The target was a VOC family protein from Chitinophaga.

Target sequence: MTTVNKPAGSNTVSPYFIVNDGEKFLGFLKDVLGATENGVYRSDDGQIIHAQLRMGDDGGIMFGVAKPEWPAETGSVFVYVGDTDGIYKKALAQGSESRQAPEDKDYGRAAGFRDPFGNTWWITQV

Starting antibody Fv, numbered sequentially along each chain: VH: QVQLQESGPGLVKPSETLSLTCSVSGASISNQPWIWIRQPAGKGLEWIGRFLHEGNTAYNPSLRSRVTMSVDTSKNQFSLKLTSVTAADTAVYYCARGKFLLYFVTGIEYWGQGTLVTVSS VL: DIQMTQSPATLSASVGDRVSITCRASQSISDFLAWYQQKPGKAPKLLIYKAKYLQSGVPSRFSGSGSGSEFTLTISSLQPDDFAIYYCQQSDSYPFTFGQGTKVEIK

Predicted starting complex, target first:
Amino acid sequence: MTTVNKPAGSNTVSPYFIVNDGEKFLGFLKDVLGATENGVYRSDDGQIIHAQLRMGDDGGIMFGVAKPEWPAETGSVFVYVGDTDGIYKKALAQGSESRQAPEDKDYGRAAGFRDPFGNTWWITQV
Amino acid sequence: QVQLQESGPGLVKPSETLSLTCSVSGASISNQPWIWIRQPAGKGLEWIGRFLHEGNTAYNPSLRSRVTMSVDTSKNQFSLKLTSVTAADTAVYYCARGKFLLYFVTGIEYWGQGTLVTVSS
Amino acid sequence: DIQMTQSPATLSASVGDRVSITCRASQSISDFLAWYQQKPGKAPKLLIYKAKYLQSGVPSRFSGSGSGSEFTLTISSLQPDDFAIYYCQQSDSYPFTFGQGTKVEIK
């Protein structure tokens, strides 16, 4: 398997989200999805510009805060999780819209929700 | 208010190492794109490199074998070393901070006042 | 390296004139272009980033346009404070590179 040069702590592939409220999205990732910070870049007045987070043992995501010169963009991500029902409930409690309630599938217990920032999360517990 | 100030010897002998430090006030040094640029007298600007953190640096290929940048978070400073200097390295050296837009550096928004380094016997 | 070529090298103008400076990249740089003003003995000052966005505190008489490989800085009504050297700079790929400069001087 070929490895690639990359900064320490980075993944070869990272979803990149562009959201309108950086602090709220950071909190959502940490509180709902259990992400941990791996770098938060702030302007002089303390507002988030860009952030990187770790998810699980081997995953991560990045996001930037939208500006007029680079508006928000939405995306979709599939995530293996340890507690589909718990995460789904937390997501809805924080303003997410249901896409699929927790349901047993042949590939695991799956659910889907659209976060308040317009991104879609498909989660599965195996 | 963010302010940057270069310091270091103004005269360096050929074959020796040019060492400069940039003192930063009014902002934290952490997680910012720190930049060195130089300008020979009456000439254009040359980007030397950008330091973000250990493991995330970029140097001008024309200088890569001779240049090292570093950050000292306890002193809120970042530094430049340029080895094996010649007269061609005589220039005004600027420390600077890049402007982030998302994860991109889209310009150089804060500049030090510049310090002249002369390479002469 | 991406080469940045400015024209003209020198521009003679009077207060109140509309002036334009062009900058051409040796390959597409999308809109990752910045413009700087430099006065004698001073550090450059960022005027425009991302080809057309005005840096905070820069007068609105400055504007930028273009994308891809050709860009223009325009000063709509030249003021005494605007006589300086102007540089373009690409931030699309490392190393960041500058144009050779355009001197705007009194006619």

All structures and effects on binding described here were a model's predictions, presumably reasonable but never measured.

## Variant 1: heavy 31 and 97

Heavy p.Asn31Tyr + p.Arg97Lys was compared with the starting baseline, and its predicted binding was judged worse. Tyr31 lay against target Gly39 and Tyr41 but gave up asparagine's hydrogen bond to the target Val40 backbone. Lys97 lost arginine's salt bridge to target Asp44, perhaps because it was shorter, and heavy Val2 touched that aspartate instead.

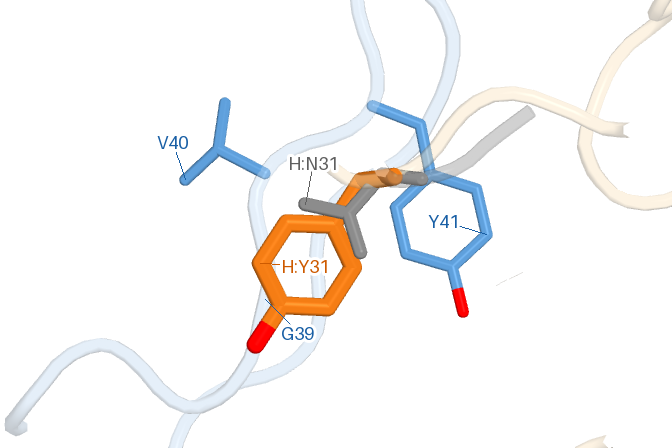
Heavy p.Asn31Tyr beside target Gly39, Val40 and Tyr41, with the old side chain gray, the new orange and target residues blue. Throughout, dashed lines are the polar contacts of just the one model drawn; the text goes by what most predictions agree on, which may be fewer bonds.

## Variant 2: heavy 55 and 100

Carrying heavy p.Gly55Ile + p.Phe100Ile, the antibody was predicted to bind more weakly than the baseline. Ile55 made fuller contact with target Pro7. In CDR-H3, however, Phe100 had bridged target Tyr41 and Ile49, whereas Ile100 reached only Ile49, a loss that may have outweighed the gain.

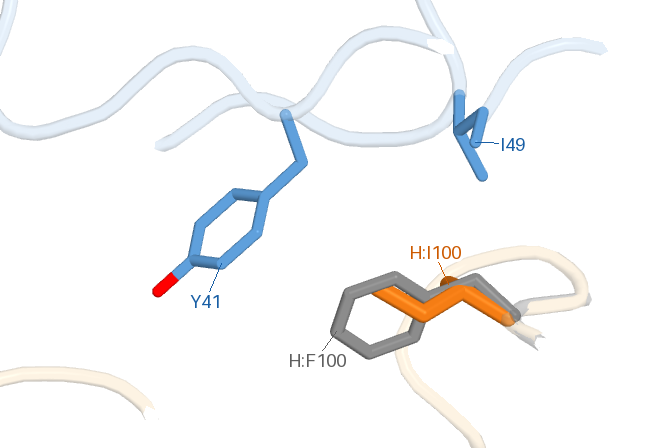
Heavy p.Phe100Ile beside target Tyr41 and Ile49.

## Variant 3: heavy 100 and 106

Heavy p.Phe100Leu + p.Thr106Pro shifted predicted binding favorably and became the baseline. Leucine, branching farther from the backbone than isoleucine, kept both target Tyr41 and Ile49. Neither residue at 106 held the target, and heavy Leu101 lost target Trp70, so the contacts did not explain the gain. Proline may have stiffened the loop, or leucine may have fitted better.

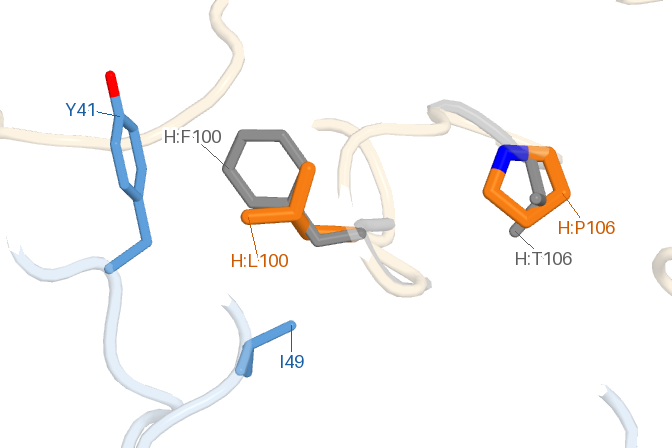
Heavy p.Phe100Leu + p.Thr106Pro, with target Tyr41 and Ile49.

## Variant 4: heavy 52 and 55

According to the prediction, heavy p.Leu52Thr + p.Gly55Pro made the antibody about equally good at holding the target. Position 52 only grazed target Tyr41 either way, while position 55 traded a faint touch on target Pro7 for one on Gln52. These CDR-H2 side chains seemed peripheral, and the baseline stayed.

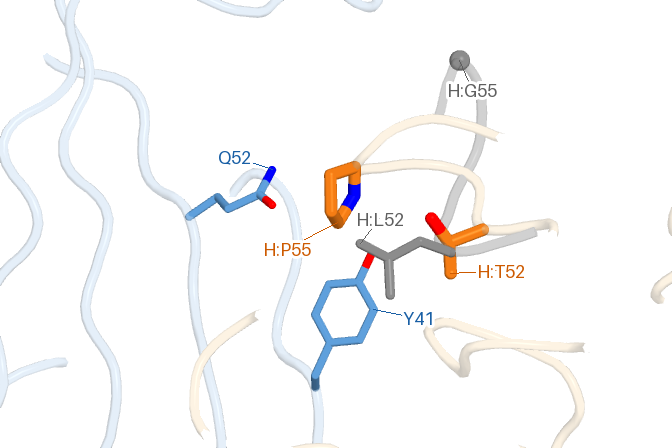
Heavy p.Leu52Thr + p.Gly55Pro near target Tyr41 and Gln52, with the old binder laid onto the new pose.

## Variant 5: heavy 53 and 101

The modelled complex bearing heavy p.His53Thr + p.Leu101Ile was about as tight as the baseline's, which was retained. Thr53 sat closer against target Tyr41 than histidine had. Ile101 kept target Glu69 but lost Lys67, while light Lys50 gained contact with Glu69. The small gains and losses may have cancelled.

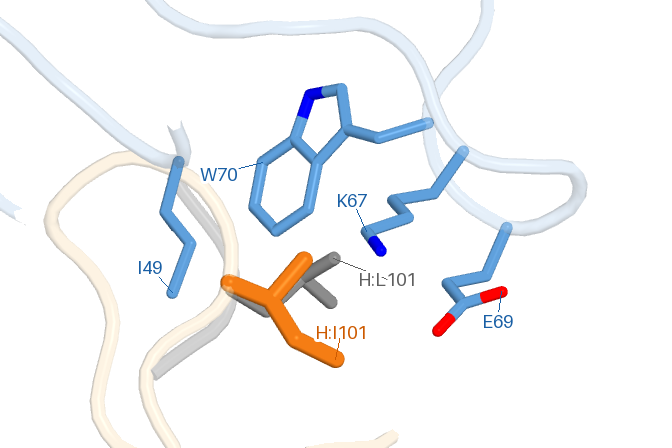
Heavy p.Leu101Ile among target Ile49, Lys67, Glu69 and Trp70.

## Variant 6: heavy 31 and 53

Heavy p.Asn31Tyr + p.His53Glu was judged better in predicted binding and became the baseline. Tyr31 again forfeited the backbone hydrogen bond, but covered the target strand across Gly39, Val40 and Tyr41. Glu53, a good acceptor for a phenolic hydroxyl, hydrogen-bonded to Tyr41, which histidine had only brushed. Heavy Tyr103 also gained contact with Tyr41 and a hydrogen bond to target Gln52. Since Tyr31 had appeared in a losing pair too, its own contribution remained uncertain.

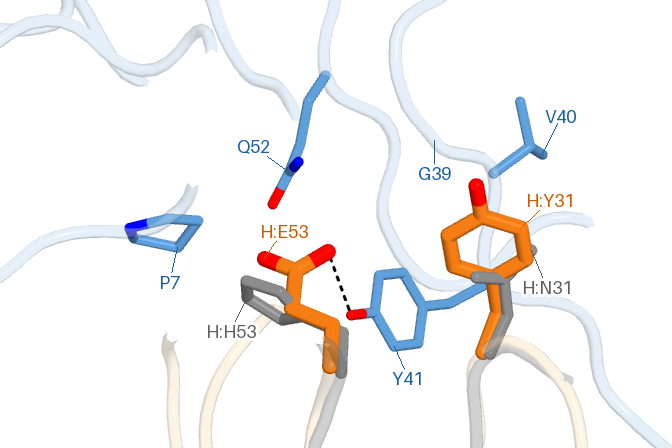
Heavy p.Asn31Tyr + p.His53Glu, with target Pro7, Gly39, Val40, Tyr41 and Gln52.

## Variant 7: heavy 53 and 100

With heavy p.Glu53Asp + p.Leu100Phe, the antibody was expected to be a far weaker binder. Asp53 still hydrogen-bonded to target Tyr41, and Phe100 still met Tyr41 and Ile49, but heavy Tyr103 lost its new links to Tyr41 and target Gln52. The shorter acid or the bulkier ring may have disturbed the fit around Tyr41.

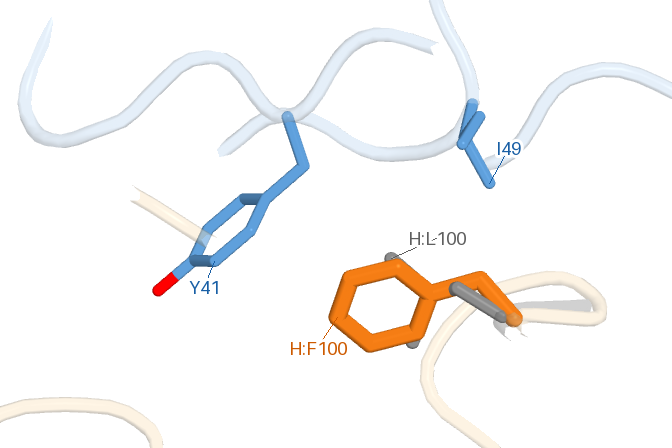
Heavy p.Leu100Phe against target Tyr41 and Ile49.

## Variant 8: heavy 100 and light 49

Heavy p.Leu100Ala + light p.Tyr49Glu shifted predicted binding very unfavorably. No reliable pose emerged, so only the old contacts offered clues. Alanine was probably too small to span target Tyr41 and Ile49. Framework Tyr49 had rested against and hydrogen-bonded to target Glu69, which a glutamate would tend to repel.

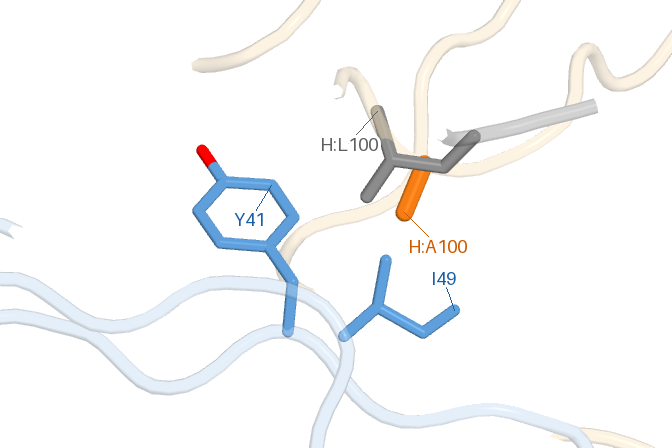
Heavy p.Leu100Ala, laid onto the baseline's pose, near target Tyr41 and Ile49.

## Variant 9: heavy 31 and 100

In the prediction, heavy p.Tyr31Leu + p.Leu100Gly made the antibody much worse at holding the target, and again its placement was uncertain. Leucine lacked the flat ring that had covered target Gly39 to Tyr41. Glycine removed the side chain meeting Tyr41 and Ile49, and may also have loosened CDR-H3.

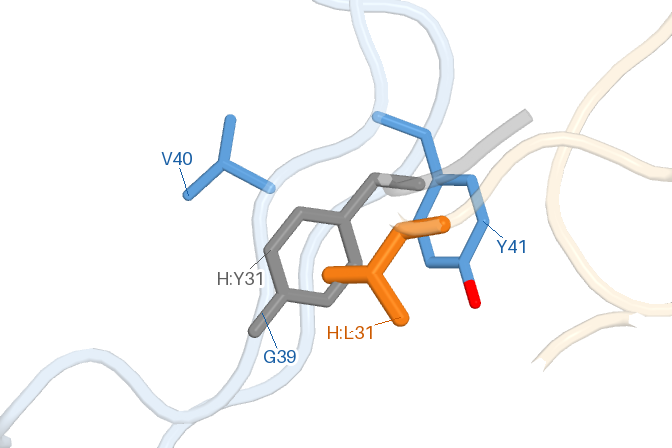
Heavy p.Tyr31Leu, laid onto the baseline's pose, near target Gly39, Val40 and Tyr41.

## Variant 10: heavy 53 and 102

The complex bearing heavy p.Glu53Phe + p.Leu102Ile was predicted to be looser than the baseline's. Ile102 preserved leucine's contacts with target Tyr16, Ile18, Gly64 and Trp70. Phe53 touched target Pro7 and Tyr41 but could not supply glutamate's hydrogen bond, and heavy Tyr103 again lost target Tyr41 and Gln52. That disrupted network was the likelier cause.

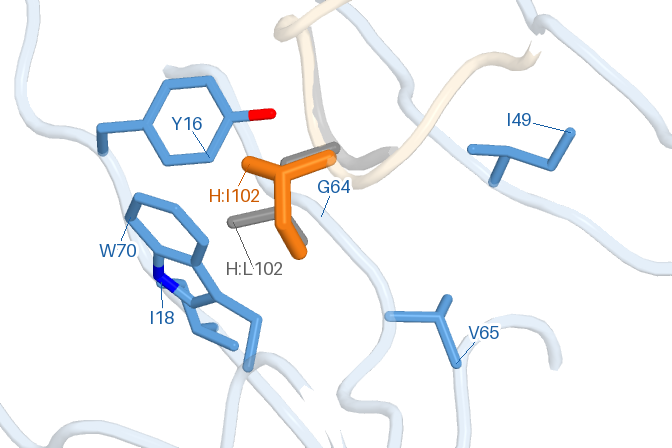
Heavy p.Leu102Ile among target Tyr16, Ile18, Ile49, Gly64, Val65 and Trp70.

## Variant 11: heavy 31 and 32

Heavy p.Tyr31Asn + p.Gln32Arg was judged roughly equivalent in predicted binding and was not carried forward. Asn31 lost target Gly39 but recovered the bond to the Val40 backbone. Arg32 kept glutamine's bond to the target Arg42 backbone and added a salt bridge to Asp44, while heavy Tyr110 lost its bond to that aspartate. Asp44 seemed simply to have exchanged partners.

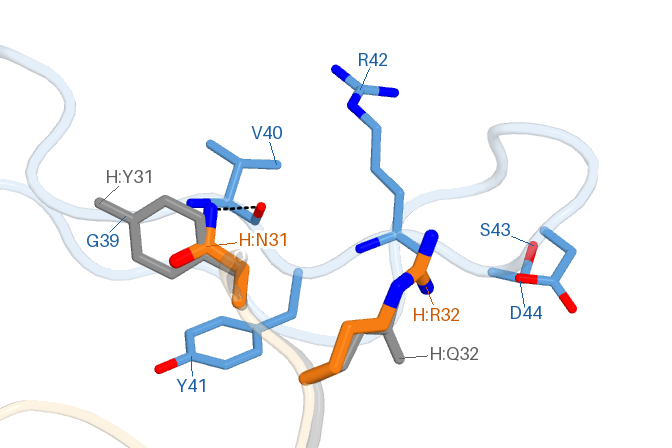
Heavy p.Tyr31Asn + p.Gln32Arg along target Gly39 to Asp44.

## Variant 12: heavy 101 and 104

Carrying heavy p.Leu101Lys + p.Phe104Met, the antibody was predicted to be a weaker binder. Lys101 formed a salt bridge with target Glu69 and touched Trp70, but brought its charge close to target Lys67, where leucine had rested. Met104 still met Trp70, though without an aromatic face. Light Lys50 gained contact with Glu69, and heavy Asn56 lost target Pro7. Repulsion or poorer packing could have offset the salt bridge.

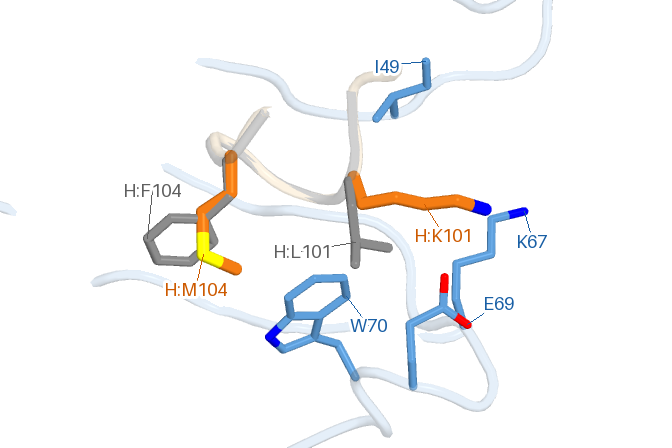
Heavy p.Leu101Lys + p.Phe104Met, with target Ile49, Lys67, Glu69 and Trp70.

## Variant 13: heavy 101 and light 32

Heavy p.Leu101Tyr + light p.Phe32Leu moved predicted binding sharply downward. Tyr101 kept target Lys67 and Glu69 and added a hydrogen bond to the latter, but Leu32 lost phenylalanine's hold on target Trp70. Heavy Leu102 also left target Ile18, and heavy Tyr103 left Tyr41 and Gln52, suggesting that CDR-H3 had shifted.

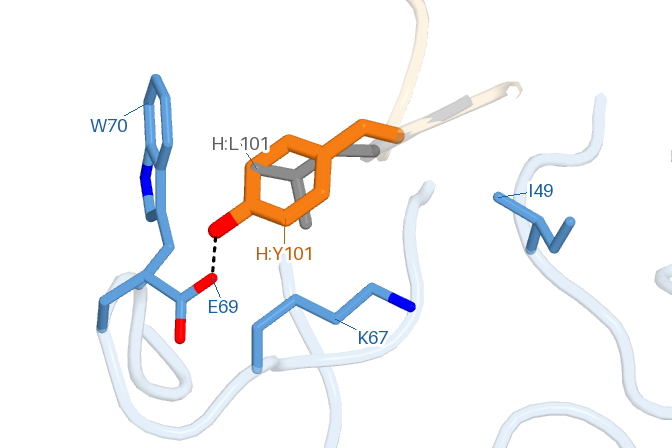
Heavy p.Leu101Tyr among target Ile49, Lys67, Glu69 and Trp70.

## Variant 14: heavy 102 and 103

According to the model, heavy p.Leu102Ile + p.Tyr103Thr made the antibody worse at holding the target. Ile102 again kept leucine's partners. Tyr103 had touched target Tyr16, Tyr41, His50 and Met62, hydrogen-bonding to Gln52 and, through its backbone, to Tyr16. The much smaller threonine only leaned against Tyr16, which plausibly explained the decline.

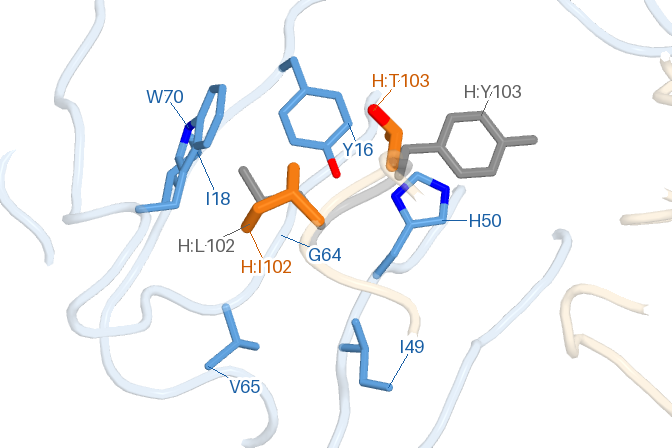
Heavy p.Leu102Ile + p.Tyr103Thr, with target Tyr16, Ile18, Ile49, His50, Gly64, Val65 and Trp70.

## The resulting design

The best design was variant 6, carrying heavy p.Asn31Tyr + p.His53Glu + p.Phe100Leu + p.Thr106Pro. Its predicted binding was far better than the start's, with moderate confidence in the interface.

Final sequence: VH: QVQLQESGPGLVKPSETLSLTCSVSGASISYQPWIWIRQPAGKGLEWIGRFLEEGNTAYNPSLRSRVTMSVDTSKNQFSLKLTSVTAADTAVYYCARGKLLLYFVPGIEYWGQGTLVTVSS VL: DIQMTQSPATLSASVGDRVSITCRASQSISDFLAWYQQKPGKAPKLLIYKAKYLQSGVPSRFSGSGSGSEFTLTISSLQPDDFAIYYCQQSDSYPFTFGQGTKVEIK

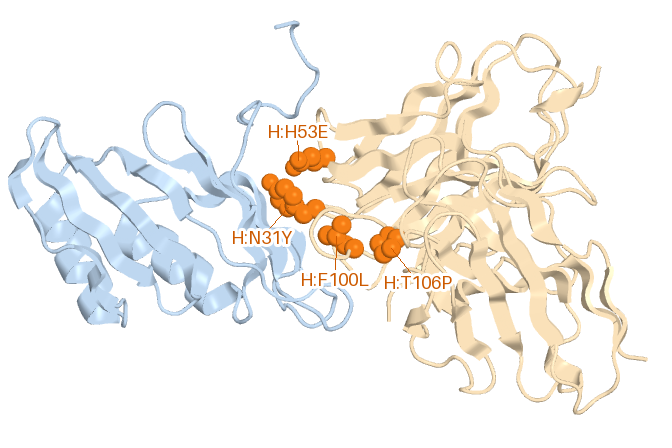
The final complex, target pale blue and binder pale orange, with side chains differing from the start as orange spheres.

The predictions favored surrounding target Tyr41 with leucine at heavy 100, a hydrogen-bonding glutamate at heavy 53 and a far-reaching tyrosine at heavy 103, with tyrosine or asparagine at heavy 31 along the strand. They favored nonpolar cover for target Trp70 from heavy Leu102, heavy Phe104 and light Phe32, and a neutral aliphatic residue at heavy 101, beside the opposite charges of target Lys67 and Glu69. The preferred designs kept heavy Arg97 at target Asp44, and light Tyr49 and Lys50 at Glu69.

Although changes were only tested in pairs, the predictions argued against shrinking heavy 100 or 103, shortening the reach of heavy 53 or 97, removing rings around Trp70, and placing like charges near Lys67 or Glu69.